# Fitting an antibody Fv to an S4 domain

A binder at this site has to cover exposed hydrophobic side chains while satisfying the lysines, arginines and backbone groups around them. Burying the former tends to pay, whereas burying the latter without partners is costly. The target is an RNA-binding S4 domain-containing protein from the Terrabacteria group, possibly just one domain of it.

Target sequence: MNDESQTIKLDQFLKWAGVVSTGGQAKLLIQTGEIKVNGATETRRGRKLLVGDCVMVQGETYRVELQ

Starting Fv: VH: QVQLVQSGAEVKKPGSSVKVSCEASGVTFYNYIYSWVRQAPGQGLEWMGGIAPLANVRNYAQKFQGRVTITADGLTSTVYMELSRLRSEDTAVYFCARDVYDDDDSGEAFSIWGQGTMVTVSA VL: DIQMTQSPSSLSASVGDRVTITCRASQSISSELNWYQQKPGKAPSLLIFSASKLASGVPSRFSGSGSGTDFTLTISSLQPEDFATYYCQQDDSLPLTFGQGTKVEIK

Computed backbone of the complex, before any changes:
């Protein structure tokens, strides 16, 4: 496998991008199954997101992008 | 060995700017949140802001909003902090820090710190 | 912003003592609380994250507990190398904020 994968953790993405206000809010949404990553429900806060991944939160889609 | 190596000490005049660098070695640069934390002489730790390079997102403490700019260069694995309109109360040691990657619950717990850069602002 | 208040601001203790430092958040931060140790002239080092998880290489005499607004760092048997300043830091909300520090001095 390629060791050069570059990722950000799902809960950090949500918080740093301003999708959620707090880590506790991120944890709640993720663990109750309210978050989809690339169309699939994700329940791990530490899910590793790659560039181009799409995170859906309550009908809104957020894409992981490099500058 | 993972290291964050910062640029050297600076002496600055009031009203000028300083740019401190923080080079990450032995790591996958984009996997981490990087922050800048300063400590004035004899004082505690103060978070200034940080960057999530992979998502190209920056956040700053309100106190520094408008004076601080944090940037990242993935080609050199380096994070920068620039503080403008310097005042004598900006005299401090400036640290860069990197979070824990491999724990689901770690958030912004900073496991690796740079050695610190002393910035002295005096007339 | 979430204000973090540590208690006490300083304490004197002897080698072998049990030392307890508290940290109070101005609002609930669930378990999003980290502890650092800092020695003079050095960068901080991570001791505890997620309120109670020991960072790699940290001796088991260090422990953390608490949730919500009240958190505790405990050193079960103080060693000579533990004389330092300790900081709590919340990572529930941005901006990240630190407590004011607790200096542990030799008696």
């Amino acid at each position: 496998m390629n060791d050069e994968s570059q990722t950000i953790k799902l809960d950090q993405f949500l918080k740093w991008a301003g999708v959620v206000s707090t880590g506790g809010q991120a944890k709640l949404l993720i663990q109750t199954g309210e978050i989809k990553v690339n169309g699939a429900t994700e329940t791990r806060r530490g899910r590793k997101l790659l560039v181009g991944d799409c995170v859906m939160v309550q009908g809104e889609t957020y894409r992981v992008e490099l500058q | 060995q993972v290291q964050l190596v910062q640029s050297g000490a600076e002496v600055k005049k009031p009203g000028s700017s300083v740019k401190v660098s923080c080079e990450a070695s032995g790591v996958t640069f984009y996997n981490y949140i990087y922050s800048w934390v300063r400590q004035a002489p004899g004082q505690g730790l103060e978070w200034m802001g940080g960057i999530a390079p992979l998502a190209n997102v920056r956040n700053y403490a309100q106190k520094f909003q408008g004076r601080v700019t944090i940037t990242a260069d993935g080609l050199t694995s380096t994070v920068y902090m620039e503080l403008s309109r310097l005042r004598s109360e900006d005299t401090a040691v400036y640290f860069c820090a990197r979070d824990v990657y491999d724990d689901d619950d770690s958030g912004e717990a900073f496991s690796i710190w740079g050695q610190g850069t002393m910035v002295t602002v005096s007339a | 912003d979430i204000q973090m208040t540590q208690s006490p601001s300083s304490l004197s203790a002897s080698v072998g003592d049990r030392v307890t430092i508290t940290c109070r958040a101005s609002q609930s931060i669930s378990s999003e609380l980290n502890w650092y140790q800092q020695k003079p002239g050095k960068a901080p080092s991570l001791l505890i994250f997620s309120a109670s998880k020991l960072a790699s290489g940290v001796p088991s005499r260090f422990s953390g507990s608490g949730s919500g607004t009240d958190f505790t760092l405990t050193i079960s048997s103080l060693q000579p190398e533990d004389f330092a300043t300790y900081y709590c830091q919340q990572d529930d909300s941005l901006p990240l904020t630190f407590g004011q520090g607790t200096k542990v001095e030799i008696k």

Nothing here is measured experimentally: structures and binding effects alike are computational predictions. Numbering runs sequentially along each chain rather than following an antibody scheme. Binder residues carry VH or VL, and unlabelled residues belong to the target. Each design is compared with the reference, the best design so far, which is initially the starting Fv.

## The heavy-chain loops and Trp16

The first design combines VH I33Y and VH Y101W, and predicted binding is much weaker. In the reference, VH Ile33 rests against Gln12 and Trp16, while VH Tyr101 hydrogen-bonds to Thr7 and lies against Lys48. Both swaps add bulk at existing contacts, so crowding is plausible, but the model finds no reliable binding arrangement in which to check.

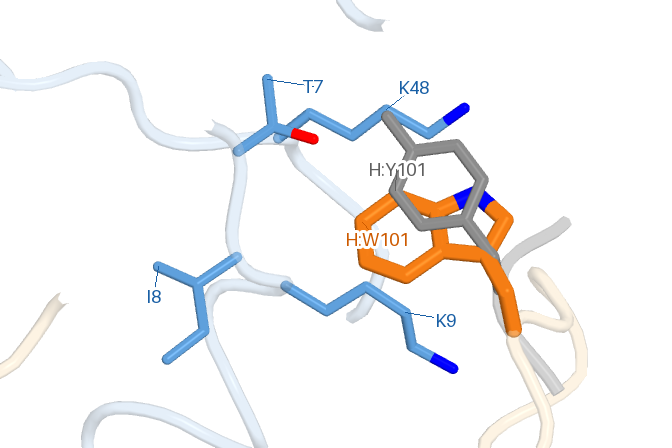
VH Y101W near Thr7, Ile8, Lys9 and Lys48, with the old side chain gray, the new one orange and target residues blue. Throughout, dashed lines are the polar contacts of just the one model drawn; some don't hold up in repeat predictions, and the text doesn't count them.

With VH I51V and VH Y101F, predicted binding is essentially unchanged, and the reference stays. Either side chain at VH 51 only grazes Trp16. VH Phe101 keeps the ring against Lys48 but lacks the hydroxyl for Thr7, suggesting that this hydrogen bond is dispensable here.

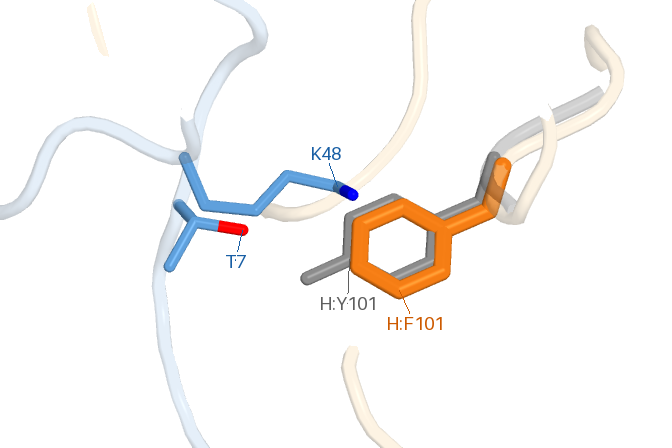
VH Y101F with Thr7 and Lys48.

Pairing VH N59G with VL E32D is expected to reduce affinity. VH Asn59 touches Trp16 and hydrogen-bonds to its backbone, and VL Glu32 forms a salt bridge with Arg45. Glycine removes the first side chain, and aspartate shortens the reach of the second. Either could matter, and the new complex is too uncertain to say which.

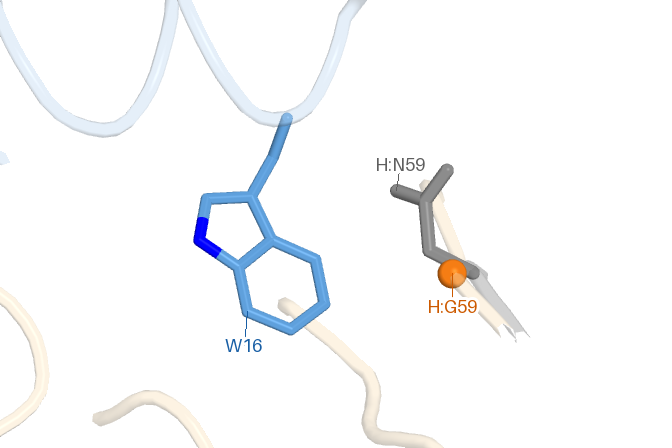
VH N59G beside Trp16.

VH V57I alone outperforms the reference in silico and replaces it. Valine already contacts Trp16 and Ala17, and isoleucine, one carbon larger, also reaches Phe13. Fuller coverage of this hydrophobic helix face probably explains the gain. It comes despite lost contacts from VH Leu54 to Leu66, VH Ala55 to Phe13 and the VH Asp103 backbone to Lys9.

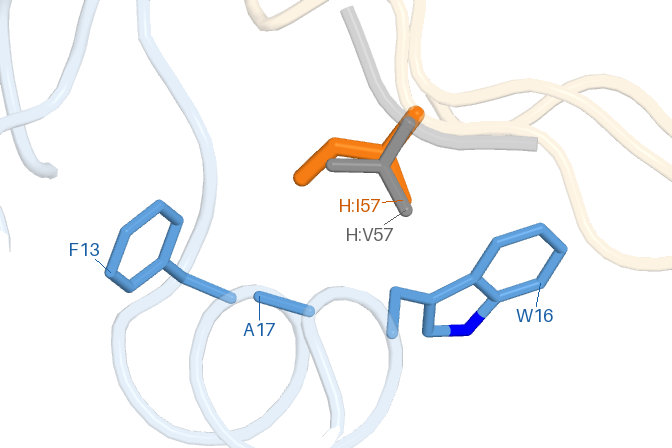
VH V57I with Phe13, Trp16 and Ala17.

A design carrying VH Y30I, VH L54V and VL L94Y is expected to be a much weaker binder. In the reference, VH Tyr30 touches Gln6, VL Leu94 meets Lys15 and Trp16, and VH Leu54 nestles among Gln6, Thr7, Ile8, Val51 and Val64. Valine might underfill that pocket and tyrosine might crowd Trp16, but no dependable complex emerges and the three swaps cannot be separated.

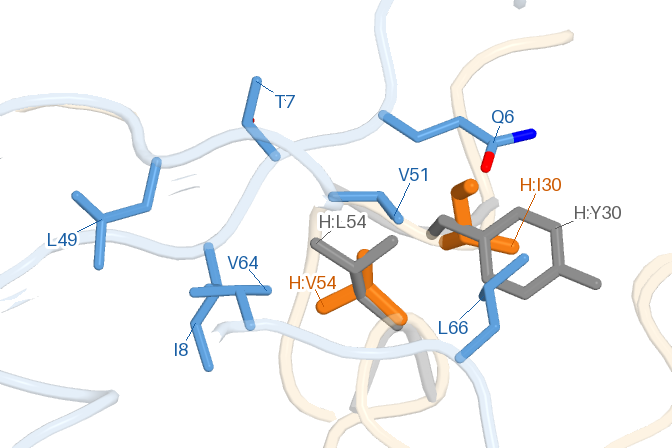
VH L54V and VH Y30I laid onto the earlier design's pose, near Gln6, Thr7, Ile8, Val51, Val64 and Leu66.

For VH I51V with VL L94N, the predicted effect is negative. VH 51 remains marginal, while VL Asn94 only brushes Lys15 and Trp16, where leucine sat firmly. Elsewhere, VH Ile57 loses Phe13 and the CDR-H3 polar contacts reshuffle. Since VH I51V appeared earlier in a neutral pair, losing leucine's nonpolar surface is the likelier cause.

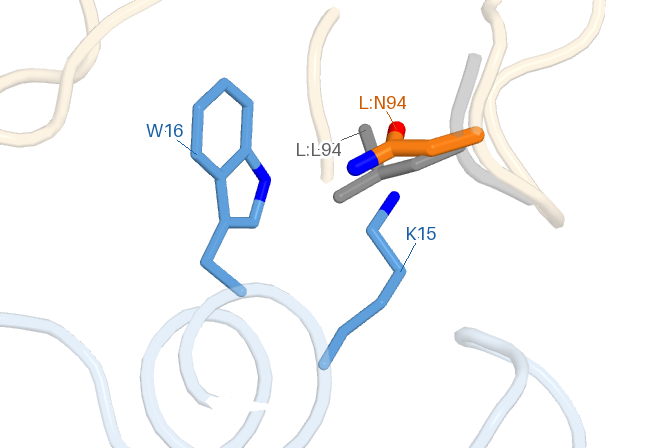
VL L94N with Lys15 and Trp16.

VH G50M together with VL E32Q underperforms badly in silico. VH Gly50 sits at the edge of Trp16, where there may be no room for methionine, and glutamine lacks the charge that VL Glu32 offers Arg45. Both explanations remain conjecture, because the design cannot be placed on the target with confidence.

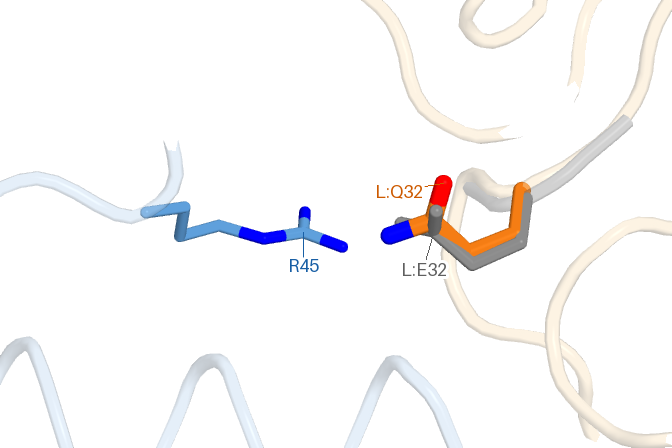
VL E32Q laid onto the earlier design's pose, beside Arg45.

## The polar rim and the target's chain ends

Predicted binding is weaker with VH Y30Q and VH D105K. Glutamine preserves the contact with Gln6. VH Lys105, however, gives up aspartate's salt bridge to Arg45 and instead hydrogen-bonds through its backbone to Lys9. VH Asp104 also loses its salt bridge to Arg44. A positive charge near these arginines is a reasonable suspect, though it is not tested alone.

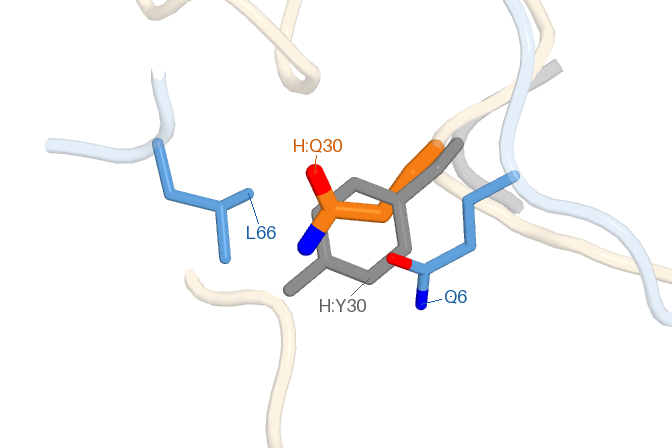
VH Y30Q with Gln6 and Leu66.

The combination of VH N31S, VH S106T and VL D92E is expected to enhance affinity, and it becomes the reference. VH Ser31 retains the hydrogen bond to the Thr7 backbone while dropping asparagine's additional bond to that residue. VH Thr106 touches and hydrogen-bonds to Asp11, where serine bonded to Lys9. VL Glu92 keeps the Thr22 contact and the backbone bonds to Gly23 and Gly24, and fits more closely against Gly23.

Nearby, the backbones of VH Phe29 and VH Tyr30 gain bonds to Gln6, while CDR-H3 loses salt bridges to Arg44 and Lys48. These conservative swaps may refine the polar fit, but the credit belongs to the set.

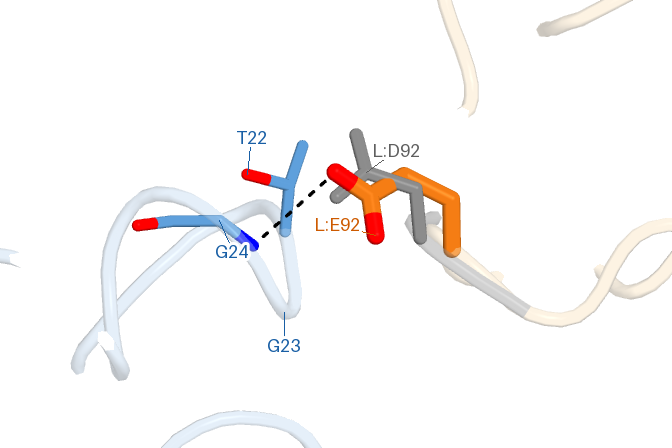
VL D92E with Thr22, Gly23 and Gly24.

VH Y30W, VH S35V and VH G50N together give what is expected to be a weaker binder. VH Tyr30 had engaged Gln6 and Leu66, and VH Ser35 and VH Gly50 bordered Trp16. The Fv now sits differently, and none of the new residues holds a consistent target contact. Added bulk beside Trp16 could displace it, as could the larger ring at VH 30.

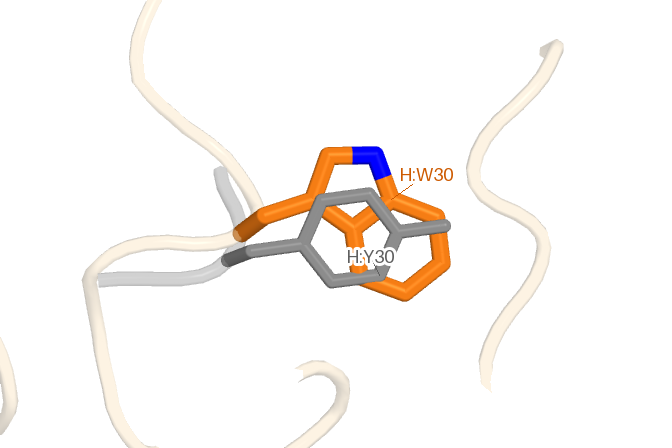
VH Y30W with the old binder laid onto the new pose, where no target residue is close enough to draw.

With VH A55V and VH R58I, predicted binding is stronger, and both swaps are carried forward. VH Ala55 touched Phe13, whereas valine lies against Val64 and Glu65 and makes a backbone-to-backbone hydrogen bond with Gln67. CDR-H2 thus engages the target's C-terminal stretch, although VH Leu54 lets go of Val64. VL Glu32 also regains its Arg45 salt bridge.

VH 58 has no stable target contact before or after. Valine offers the more visible explanation, but removing an arginine could act indirectly through charge or loop shape.

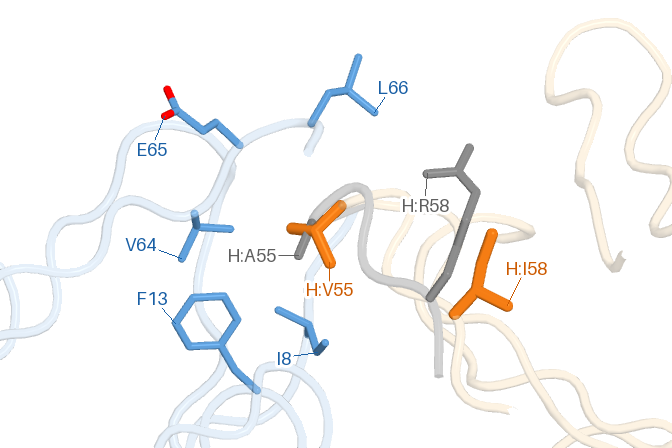
VH A55V and VH R58I, with Ile8, Phe13, Val64, Glu65 and Leu66.

## CDR-L3 and CDR-H1

On its own, VL L96Y underperforms in silico. Leucine makes no persistent target contact, while tyrosine reaches Lys15 and hydrogen-bonds to it. Yet VH Val55 loses Glu65 and its Gln67 bond, and VH Gly107 loses its backbone bond to Gln12. The ring may shift the Fv enough to cost more than its new contacts return.

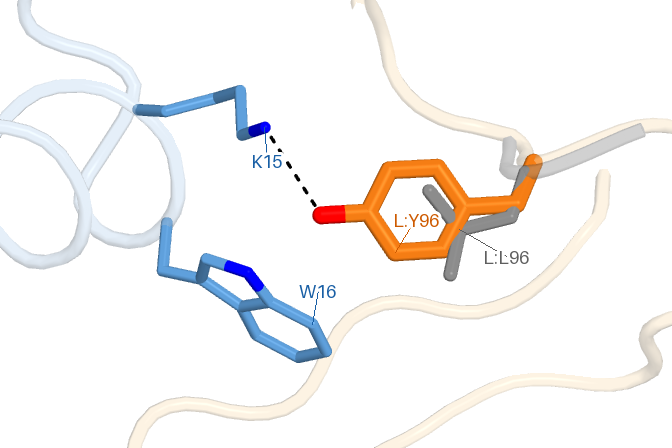
VL L96Y with Lys15 and Trp16.

For VH Y30R plus VH N56D, the predicted effect is neutral, and neither is retained. VH Arg30 keeps tyrosine's contact with Gln6 and adds a backbone hydrogen bond to it. VH 56 only skims Leu66 and Gln67 as either residue, so its new charge has no evident partner.

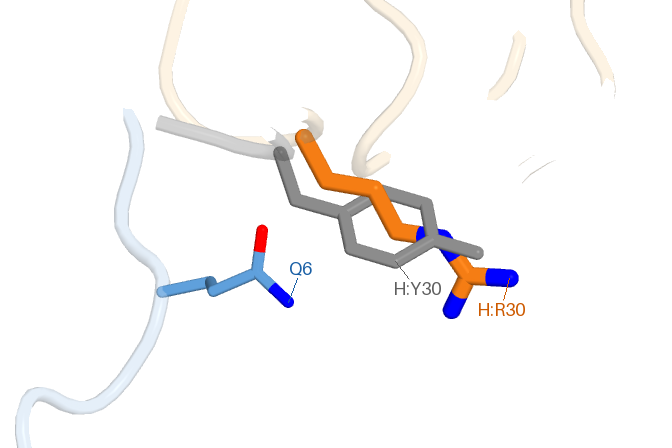
VH Y30R beside Gln6.

The single swap VL L94T is expected to reduce affinity sharply. Threonine still touches Trp16, as leucine did, and Lys48 trades its bonds with VH Tyr101 and VH Asp103 for a salt bridge with VH Asp102. These contacts do not explain so large a drop. Given the asparagine result, a shorter, more polar side chain probably covers the indole less well.

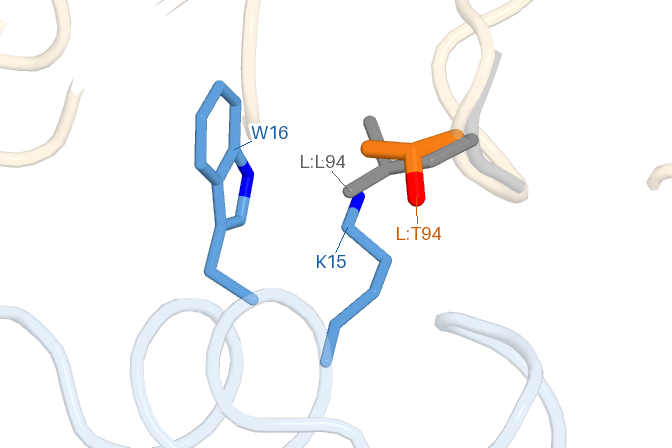
VL L94T with Lys15 and Trp16.

VH Y30R returns alongside VL S93K, and this design is expected to be a stronger binder, making it the reference. VH Arg30 again adds a backbone bond to Gln6. VL Lys93 settles against Thr22, which serine scarcely reached, while VH Thr106 loses Asp11. The earlier neutral pairing of VH Y30R hints that lysine's long aliphatic stem contributes, but neither swap is isolated.

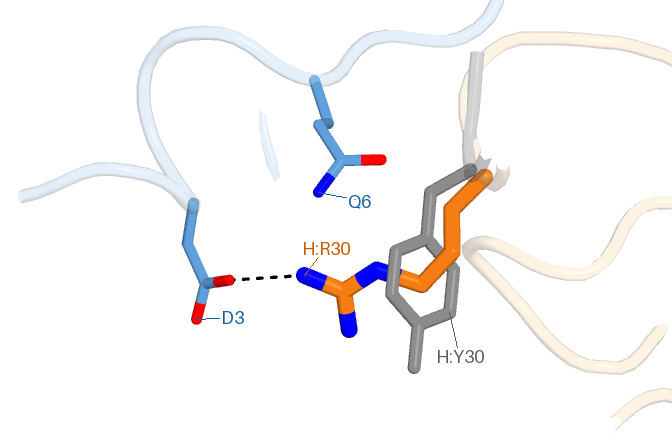
VH Y30R with Asp3 and Gln6.

## The edge near Gln6

Combining VH T28N with VL S30N leaves predicted binding about the same. VH Thr28 rests against Gln6, whereas asparagine only grazes Glu4 and Gln6. VL Asn30 brushes Gly24, where serine had no lasting contact. Such glancing contacts probably bury little surface, and the reference stands.

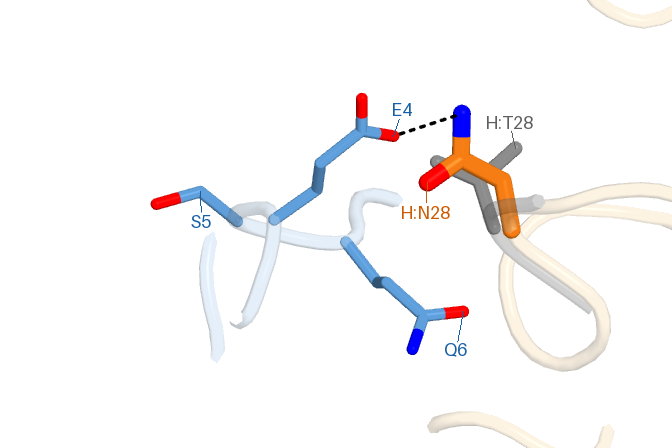
VH T28N with Glu4, Ser5 and Gln6.

Alone, VH T28N also performs on a par with the reference in silico and is not kept. The Gln6 contact loosens to a light touch on Ser5 and Gln6, which suggests that threonine contributes little here.

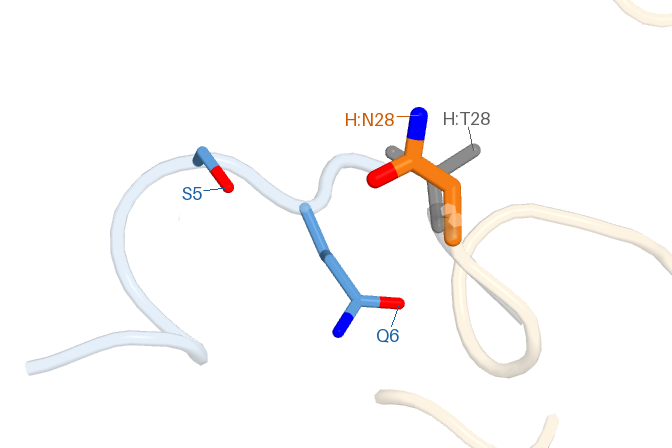
VH T28N with Ser5 and Gln6.

When VH T28N is joined by VH P53T and VH N56D, no clear change in affinity is expected. This time VH Asn28 keeps the Gln6 contact. VH Thr53, like proline, hardly meets Leu66, while VH Asp56 moves against it and the VH Asp103 backbone gains a bond to Lys9. These adjustments do not displace the reference.

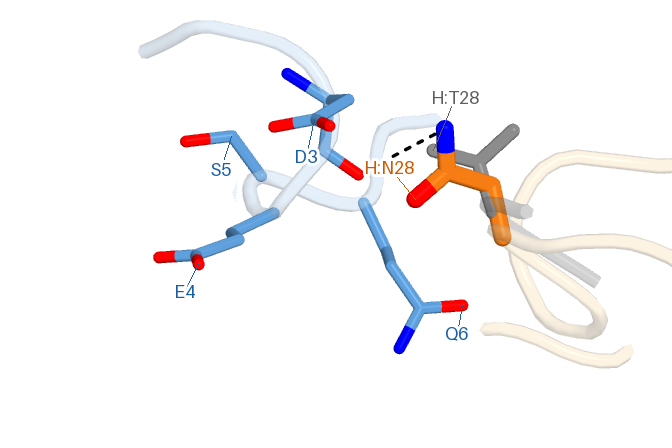
VH T28N with Asp3, Glu4, Ser5 and Gln6.

## What this target wants from a binder

The best design overall carries VH Y30R, N31S, A55V, V57I, R58I and S106T, with VL D92E and S93K. Its modelled interface is confident, and its predicted binding is much stronger than that of the starting Fv.

Final Fv: VH: QVQLVQSGAEVKKPGSSVKVSCEASGVTFRSYIYSWVRQAPGQGLEWMGGIAPLVNIINYAQKFQGRVTITADGLTSTVYMELSRLRSEDTAVYFCARDVYDDDDTGEAFSIWGQGTMVTVSA VL: DIQMTQSPSSLSASVGDRVTITCRASQSISSELNWYQQKPGKAPSLLIFSASKLASGVPSRFSGSGSGTDFTLTISSLQPEDFATYYCQQDEKLPLTFGQGTKVEIK

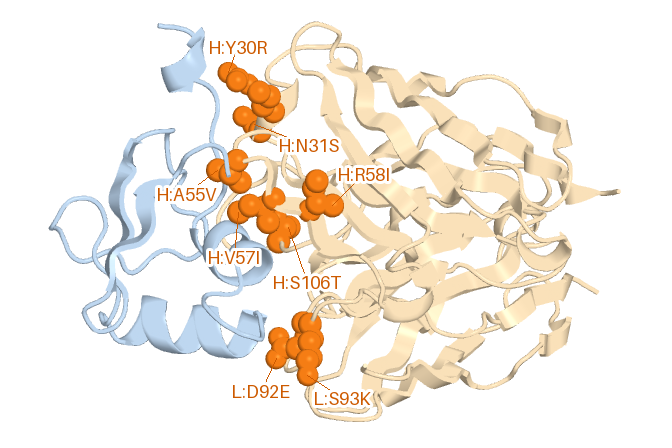
The whole final complex, with the target pale blue, the binder pale orange and side chains that differ from the start as orange spheres.

The predictions favor medium-sized aliphatic side chains over the hydrophobic surface. VL Leu94, VH Ile33 and VH Ile57 cover Trp16, VH Leu54 sits against Ile8 and Val51, and VH Val55 meets the C-terminal stretch. Single swaps directly support leucine at VL 94 and isoleucine at VH 57.

Around that core, the favored designs keep polar partners: VH Ser31 for the Thr7 backbone, VH Asn59 for the Trp16 backbone, and VH Asp99 and VH Glu108 for Gln12, with the latter also pairing with Lys15. VL Glu32 meets Arg45, VL Glu92 bonds to the Gly23 and Gly24 backbone, and VL Lys93 lies against Thr22. VH 28, 51, 53 and 56 appear tolerant of the swaps tried, as does VH 101 of phenylalanine.

The predictions argue against short polar residues at VL 94 and tyrosine at VL 96. More tentatively, since these changes come only in combinations, they disfavor added bulk at VH 33 and 50, smaller residues at VH 54 and 59, and shortening, neutralizing or reversing the acidic side chains that face Arg45.